# Reshaping a nanobody against a DinB-like protein

The starting design was a nanobody (VHH) that laid its three binding loops, the CDRs, across a mostly helical surface of a DinB-like domain-containing protein from Propionibacteriaceae. All structures and binding outcomes here were predicted by computer rather than measured.

Target sequence: MIPHLELIADGFNRLATELPTLLEGLTTEQLMWQPSPTANHIAWLAWHIARDEDAQMAVITHRTEVYLDGWVERFALPYEPTEMGYGQTIEQVRAFTPPTVELLVDHYLAVAARTSEILSSLSTGDLISIIDDPYRVTVATRLVSILNDGHQHLGQVAYLRGLLG

Starting nanobody: QVQLQESGGGLVQAGGSLRLSCAASRSDFYLYDVNWYRQPPGMQRELVATINIIGVTNYADSVKGRFTISRDRARNTVYLQMNSLKPEDTGVYYCNAHRNSEILGRYDDYWGQGTQVTVSS

A model of the two together, with the target as the first chain:
């Protein structure tokens, strides 16, 4: 793995370490708890982290998302299978099917394993390639964007866990 | 608290195989990075193999291609398959489980008691 990808992989490894740890011991009620009527809850945030990583990596590799391989059915959310949370209303967030910690963790670890596989296969030439989507950024820029989204939302999970006491 | 128990050591002739097991007392063991170390007679403990929580493995150069680390989540166990054993593989093999969270300030580091592996010529 080239040094640039080693740095990126370290960021993703930190997500894989921290998210399960932050979820550990939470009840379904705590996972679904909103600190205000317009706030997201931990369950949605954890799902969103995994969905963004999975979907955005799938765009880079042209592979089928991990989520579409049995996880749609296991989550049983009242959403289209392609949704990853962006632009959802607070009513959609409230409609999240209450999950267990185990479901959230198992899903994210499956996504993280796919990300690790993908990162180990990328070349320097791949990093400067332009993604064929509306934003038309390099693969390198998209990888930073995915990390940024994941760690920002991880911070929100950590904050909500702190509020729960 | 994670309690680790190694097993599967013993006496084996050069060229033989052994499978070491590291069993844990807690169901969350699959969230730990797990390492195998060995201590040859009269020498310092050395890292042999690693497996992290997403299944990425690493090996010492001296064992690459001969040893395989794996995880069985259902059995709450990590294995070290050791093939083509050599006399220099002789030593006490230790399992180590490690888990850190910088956000929560959690720094778990647990060791088993070790299992003896002796490879005769």
């Amino acid at each position: 793995m080239i040094p640039h990808l080693e740095l990126i992989a370290d960021g993703f490894n930190r997500l894989a370490t921290e998210l399960p740890t932050l979820l550990e011991g939470l009840t379904t009620e705590q996972l679904m708890w909103q600190p205000s009527p317009t706030a997201n809850h931990i369950a949605w945030l954890a799902w969103h982290i995994a969905r963004d990583e999975d979907a955005q990596m799938a765009v880079i590799t042209h592979r089928t998302e991990v989520y579409l391989d049995g996880w749609v059915e296991r989550f049983a959310l009242p959403y289209e299978p392609t949704e990853m949370g962006y632009g959802q209303t607070i009513e959609q967030v409230r409609a999240f099917t209450p999950p267990t910690v185990e479901l959230l963790v198992d899903h994210y670890l499956a996504v993280a394993a796919r990300t690790s596989e993908i990162l180990s296969s990328l070349s320097t030439g791949d990093l400067i390639s332009i993604i064929d989507d509306p934003y038309r950024v390099t693969v390198a820029t998209r990888l930073v964007s995915i990390l940024n989204d994941g760690h920002q939302h991880l911070g929100q999970v950590a904050y909500l866990r702190g509020l729960l006491g | 608290q994670v309690q680790l128990q190694e097993s599967g050591g013993g006496l084996v002739q050069a060229g033989g195989s052994l499978r070491l097991s590291c069993a844990a007392s807690r169901s969350d063991f699959y969230l730990y990075d797990v390492n195998w170390y060995r201590q040859p007679p009269g020498m310092q403990r050395e890292l042999v193999a690693t497996i992290n929580i997403i299944g990425v493995t690493n090996y010492a150069d001296s064992v690459k291609g001969r040893f395989t680390i794996s995880r069985d989540r259902a059995r709450n166990t990590v294995y070290l398959q050791m093939n083509s054993l050599k006399p220099e593989d002789t030593g006490v093999y230790y399992c180590n489980a490690h888990r850190n969270s910088e956000i929560l300030g959690r720094y778990d580091d647990y060791w088993g008691q070790g299992t003896q592996v002796t490879v005769s010529s």

Residues are numbered sequentially along each chain, not by an antibody scheme. In CDR1, Y30 and L31 rested on target L109 and P20, while CDR2's I53 and I54 met target A16 and A112. CDR3 covered target E18, T21 and L22, and its E102 paired with target R14. Binder R26, R99 and R106 formed salt bridges with target E24, and framework R73 formed one with target D106.

Each step modified the incumbent, meaning the best design so far. Swaps always refer to binder residues.

## Step 1: I53→N/I103→N

Replacing both isoleucines with asparagine made the modelled interaction far weaker. I53 had covered target A16, and I103 had nestled against target E18, L22 and L154. No reliable pose emerged for the variant, but polar amides plausibly suited these largely nonpolar contacts poorly.

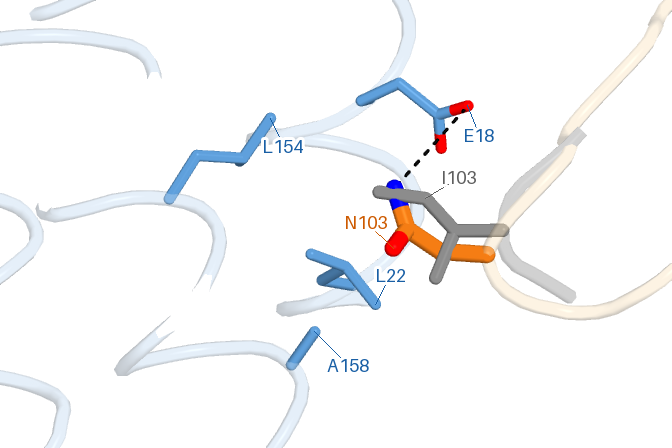
The I103→N swap, with the old side chain in gray, the new one in orange, and target E18, L22, L154 and A158 in blue. Here and below, any dashes link polar atoms that lie close in one sampled model; the text counts only contacts that most of the models share.

## Step 2: L31→W/R106→Y

Tryptophan at 31 with tyrosine at 106 was predicted to impair binding. L31 had touched target P20, and R106 had paired with target E24. The new arrangement was uncertain, so crowding by the indole and loss of the positive charge both remained possible causes.

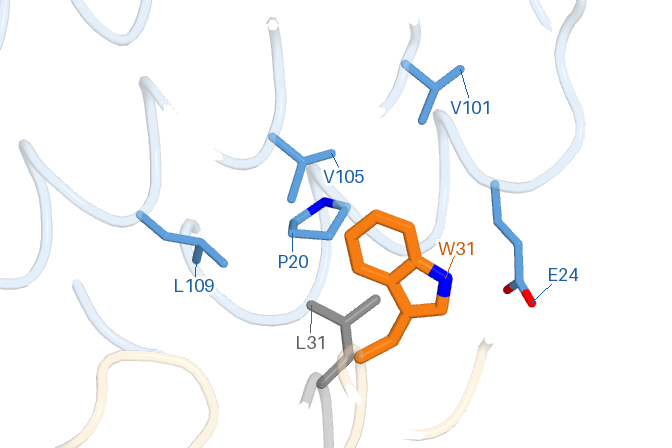
L31→W near target P20, E24, V105 and L109.

## Step 3: L31→T/I53→R/I103→A

Threonine at 31, arginine at 53 and alanine at 103 were predicted to diminish binding sharply. The original side chains had lain against target P20, A16 and the L22/L154 patch, respectively. The variant could not be placed with confidence, but it had probably given up too much hydrophobic contact.

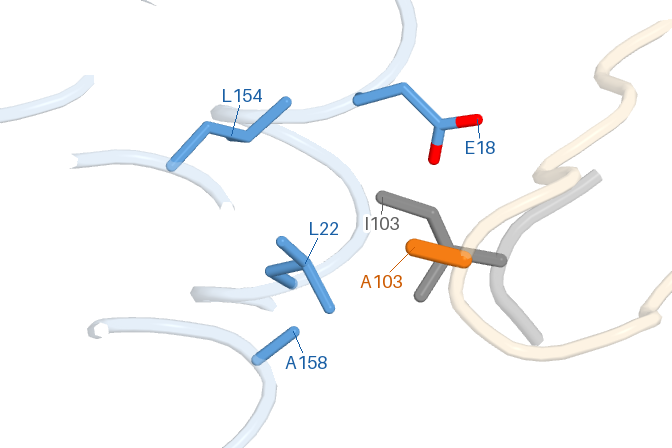
I103→A beside target E18, L22, L154 and A158.

## Step 4: V56→F/L104→K

With phenylalanine at 56 and lysine at 104, the modelled interaction grew stronger, and this design became the incumbent. V56 had only grazed target S116, whereas F56 reached target M1 and A9 and made a backbone hydrogen bond with S116. K104 preserved leucine's contacts with target T21 and L22, presumably through its hydrocarbon stem, although its charge lay near target R161.

Elsewhere, binder D33, N52 and I53 gained contacts with target N13, while R26 lost its salt bridge. The ring's longer reach offered a plausible explanation for the gain, but neither swap was tested alone.

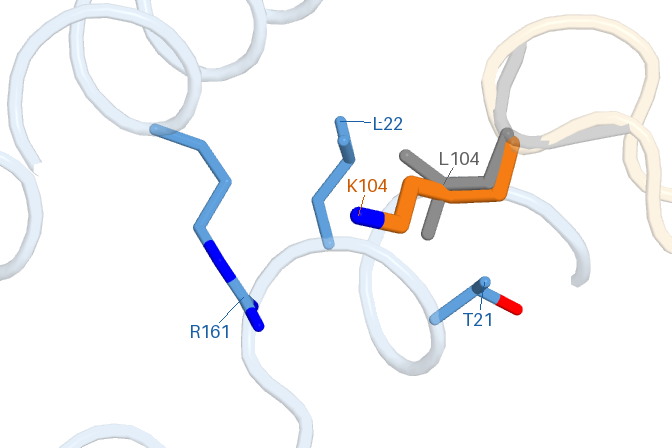
L104→K with target T21, L22 and R161.

## Step 5: F56→Y/E102→G

Tyrosine at 56 and glycine at 102 were predicted to impair binding severely. F56 had lain on target M1 and A9, while E102 had held target R14 by a salt bridge and E18 by a backbone hydrogen bond. No dependable pose was available, but the added hydroxyl may have fitted badly, or glycine may have loosened CDR3.

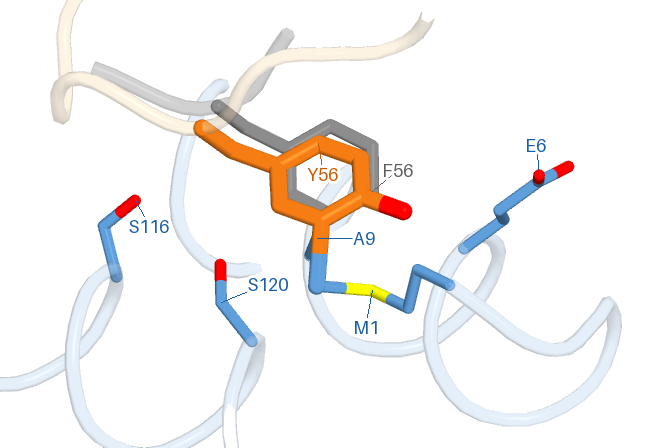
F56→Y among target M1, E6, A9 and S116.

## Step 6: Y30→R/I54→W

The modelled interaction weakened with arginine at 30 and tryptophan at 54. R30 kept the contact with target L109 and added a salt bridge to target D106. W54 spread beyond isoleucine's site to touch target residues including M1, T115 and L119.

However, position 54 lost its backbone hydrogen bond with target S116, and binder D33 and I53 lost their bonds to target N13. The bulky ring may have displaced its neighbours, showing how wider contact can come with a poorer fit.

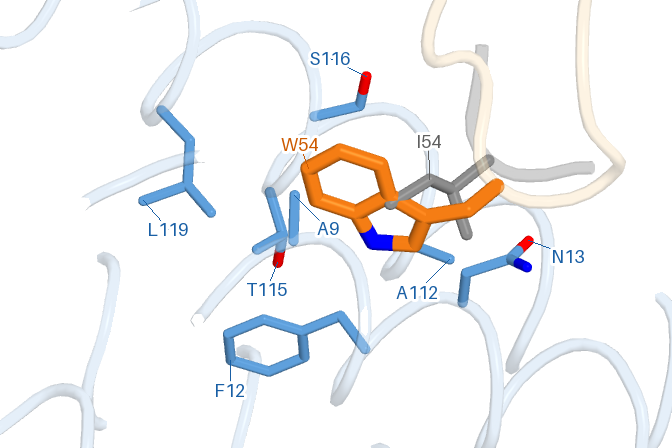
I54→W amid target A9, F12, N13, A112, S116 and L119.

## Step 7: I54→L/I103→R

Leucine at 54 with arginine at 103 left the modelled interaction much weaker. I54 had fitted among target F12, N13, A112 and S116, and I103 against target E18, L22, L154 and A158. The new pose was unresolved. A charge on the second, mostly hydrophobic patch was a likely liability, though leucine's different branching could also have mattered.

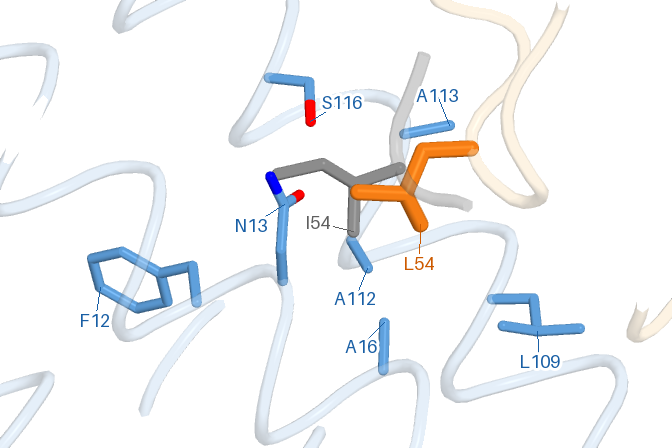
I54→L surrounded by target F12, N13, A112 and S116.

## Step 8: Y30→M/I54→Y

Methionine at 30 and tyrosine at 54 were predicted to diminish binding greatly. With no trustworthy pose, the fate of the old contacts around target L109 and F12 was unknown. All three replacements of I54 had accompanied losses, suggesting a site shaped for isoleucine, although each came with another swap.

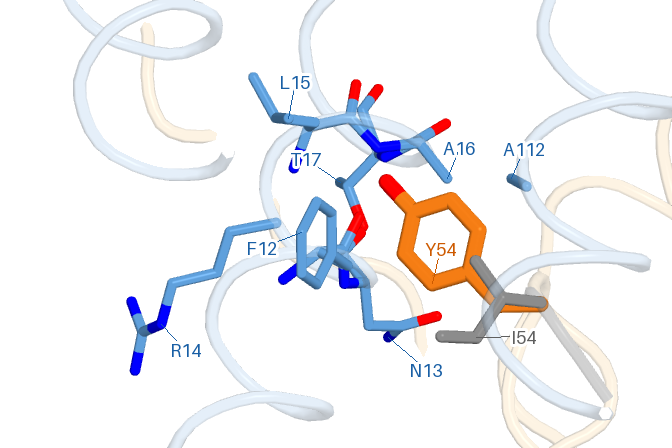
I54→Y laid onto the earlier design's pose, near target F12, N13, A16 and A112.

## Step 9: N52→Y/N100→I/I103→L

Tyrosine at 52, isoleucine at 100 and leucine at 103 were predicted to boost binding, and all three were carried forward. Y52 still met target N13, I100 still only brushed target T17 and E18, and L103 kept isoleucine's packing partners and its backbone bond with target E18. These unchanged contacts did not explain the gain.

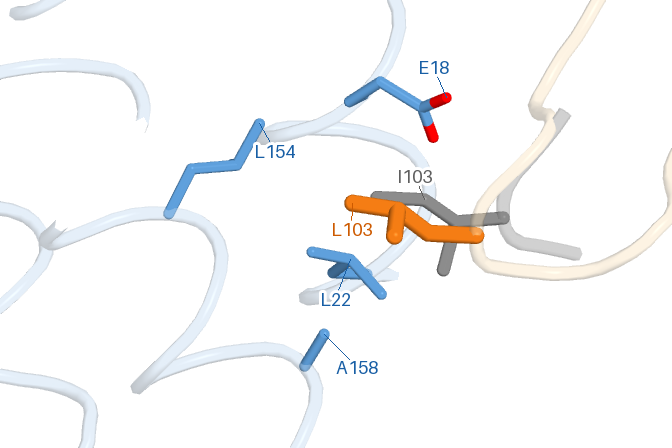
I103→L against target E18, L22, L154 and A158.

## Step 10: Y52→N/N58→R

Restoring asparagine at 52 while placing arginine at 58 weakened the modelled interaction. R58 turned a marginal contact with target E6 into a salt bridge, and N52 stayed on target N13. Binder F56 picked up target L119 but lost its backbone bond with target S116. The new ion pair apparently could not offset the loss of that bond or of the tyrosine ring.

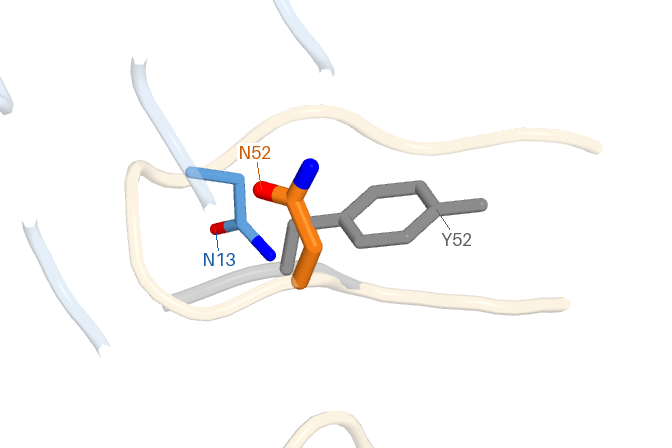
Y52→N next to target N13.

## Step 11: F29→L/N58→K

Leucine at 29 with lysine at 58 was predicted to improve binding, giving a new incumbent. K58 formed a salt bridge with target E6, which asparagine had scarcely reached. Position 29 made no lasting target contact before or after, so any effect there was probably indirect.

Binder I54 gained target A9, and R99 exchanged a hydrogen bond to target T21 for packing on T17. Binder D28 no longer sat close to the like-charged target E24, while E102 lost its bridge to target R14. The new bridge and the eased repulsion may both have helped.

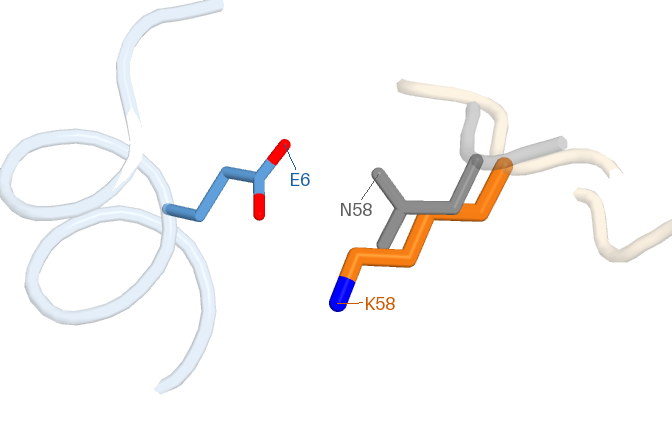
N58→K alongside target E6.

## Step 12: I53→S/E102→K

The modelled interaction became far weaker with serine at 53 and lysine at 102. Both positions kept their backbone hydrogen bonds, but S53 gave up the packing on target A16 and T17, and K102 brought a positive charge near target R14. Lost packing and repulsion were both credible causes.

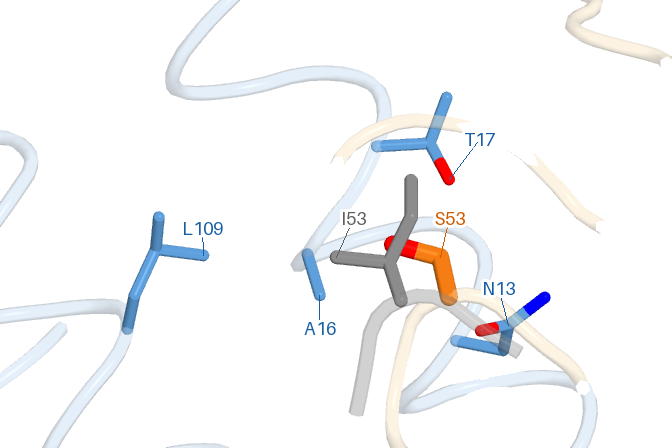
I53→S near target N13, A16, T17 and L109.

## Step 13: I53→K/G55→E

Lysine at 53 and glutamate at 55 were predicted to impair binding heavily. K53 retained isoleucine's contacts, and E55, like glycine, hardly touched the target. Binder L31 lost target P20, but the contacts did little to explain so large a drop. Partly buried charge or strain from replacing glycine might have contributed.

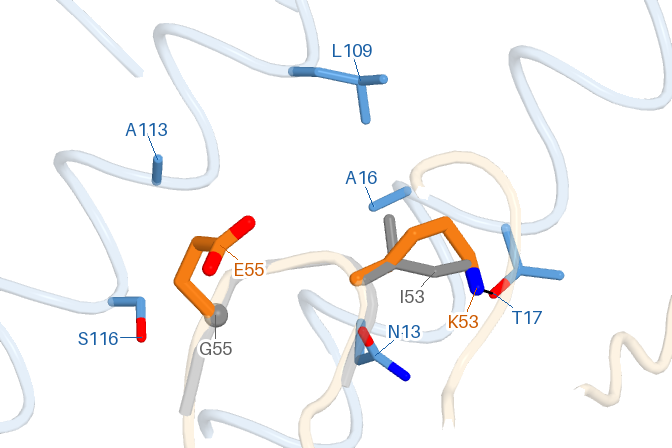
I53→K/G55→E with target N13, A16, T17, A113 and S116.

## Step 14: Y52→V/R106→H

Valine at 52 and histidine at 106 were predicted to diminish binding. V52 still touched target N13, but the shorter, mostly neutral H106 lost arginine's bridge to target E24. The bridge from binder K58 to target E6 and the backbone bond from F56 to target S116 also disappeared, suggesting a disturbance beyond the swapped sites.

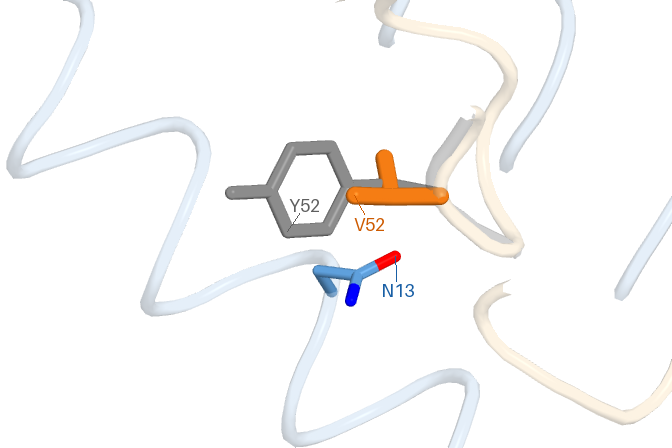
Y52→V beside target N13.

## Step 15: D33→Q/K104→Q

Glutamine at both 33 and 104 made the modelled interaction weaker. Q104 stayed on target T21 and L22 without placing a charge near target R161, but Q33 lost aspartate's hydrogen bond to target N13. Binder I54 also lost its bond to that residue, and K58 its salt bridge. These losses seemingly outweighed any relief from repulsion.

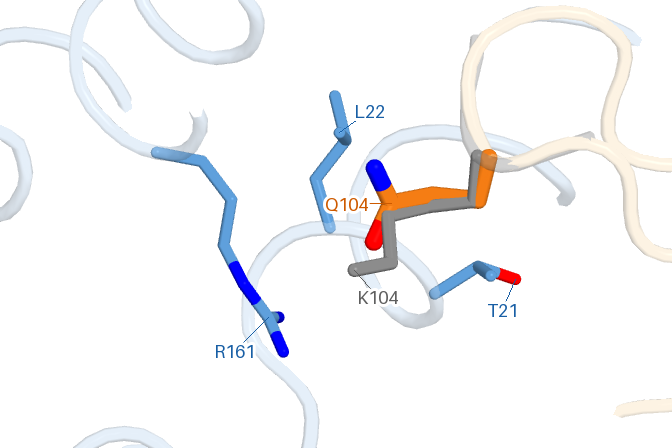
K104→Q by target T21, L22 and R161.

## The final design

The incumbent from step 11 was the best overall. It carried F29→L/N52→Y/V56→F/N58→K/N100→I/I103→L/L104→K, had a confidently modelled interface, and was predicted to bind far better than the starting nanobody.

Final sequence: QVQLQESGGGLVQAGGSLRLSCAASRSDLYLYDVNWYRQPPGMQRELVATIYIIGFTKYADSVKGRFTISRDRARNTVYLQMNSLKPEDTGVYYCNAHRISELKGRYDDYWGQGTQVTVSS

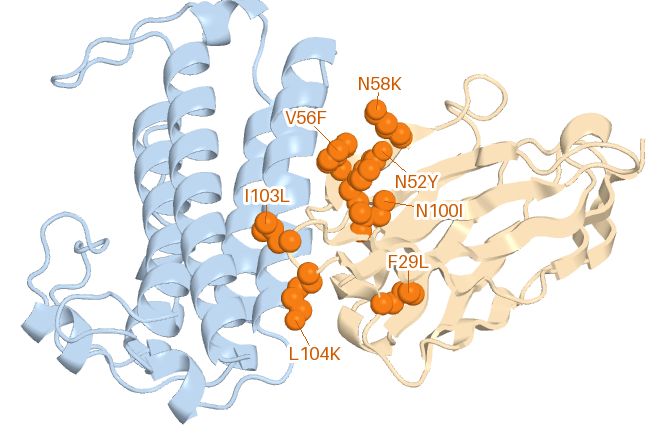
The whole final complex, with the target in pale blue, the binder in pale orange, and side chains that differ from the start as orange spheres.

## What this target wants from a binder

The predictions favored two hydrophobic anchors, each supported by backbone hydrogen bonds. In CDR2, I53 covered target A16 and T17, I54 fitted beside target F12 and A112, and F56 reached target M1 and A9. In CDR3, leucine or isoleucine at 103 covered target L22, L154 and A158.

Around these anchors, the favored design kept Y30 and L31 on target L109 and P20, D33 and Y52 on target N13, and S101 bonded to target E18. Positive side chains met the target's acids: K58 at E6, R73 at D106, and R99 and R106 at E24.

The predictions disfavored polar or charged residues at 53 and 103, alanine at 103, leucine or aromatic rings at 54, glycine or lysine at 102, and removal of R106. Because swaps always came in groups, these preferences remained inferences. Added contacts looked most promising when the existing packing and backbone hydrogen bonds survived.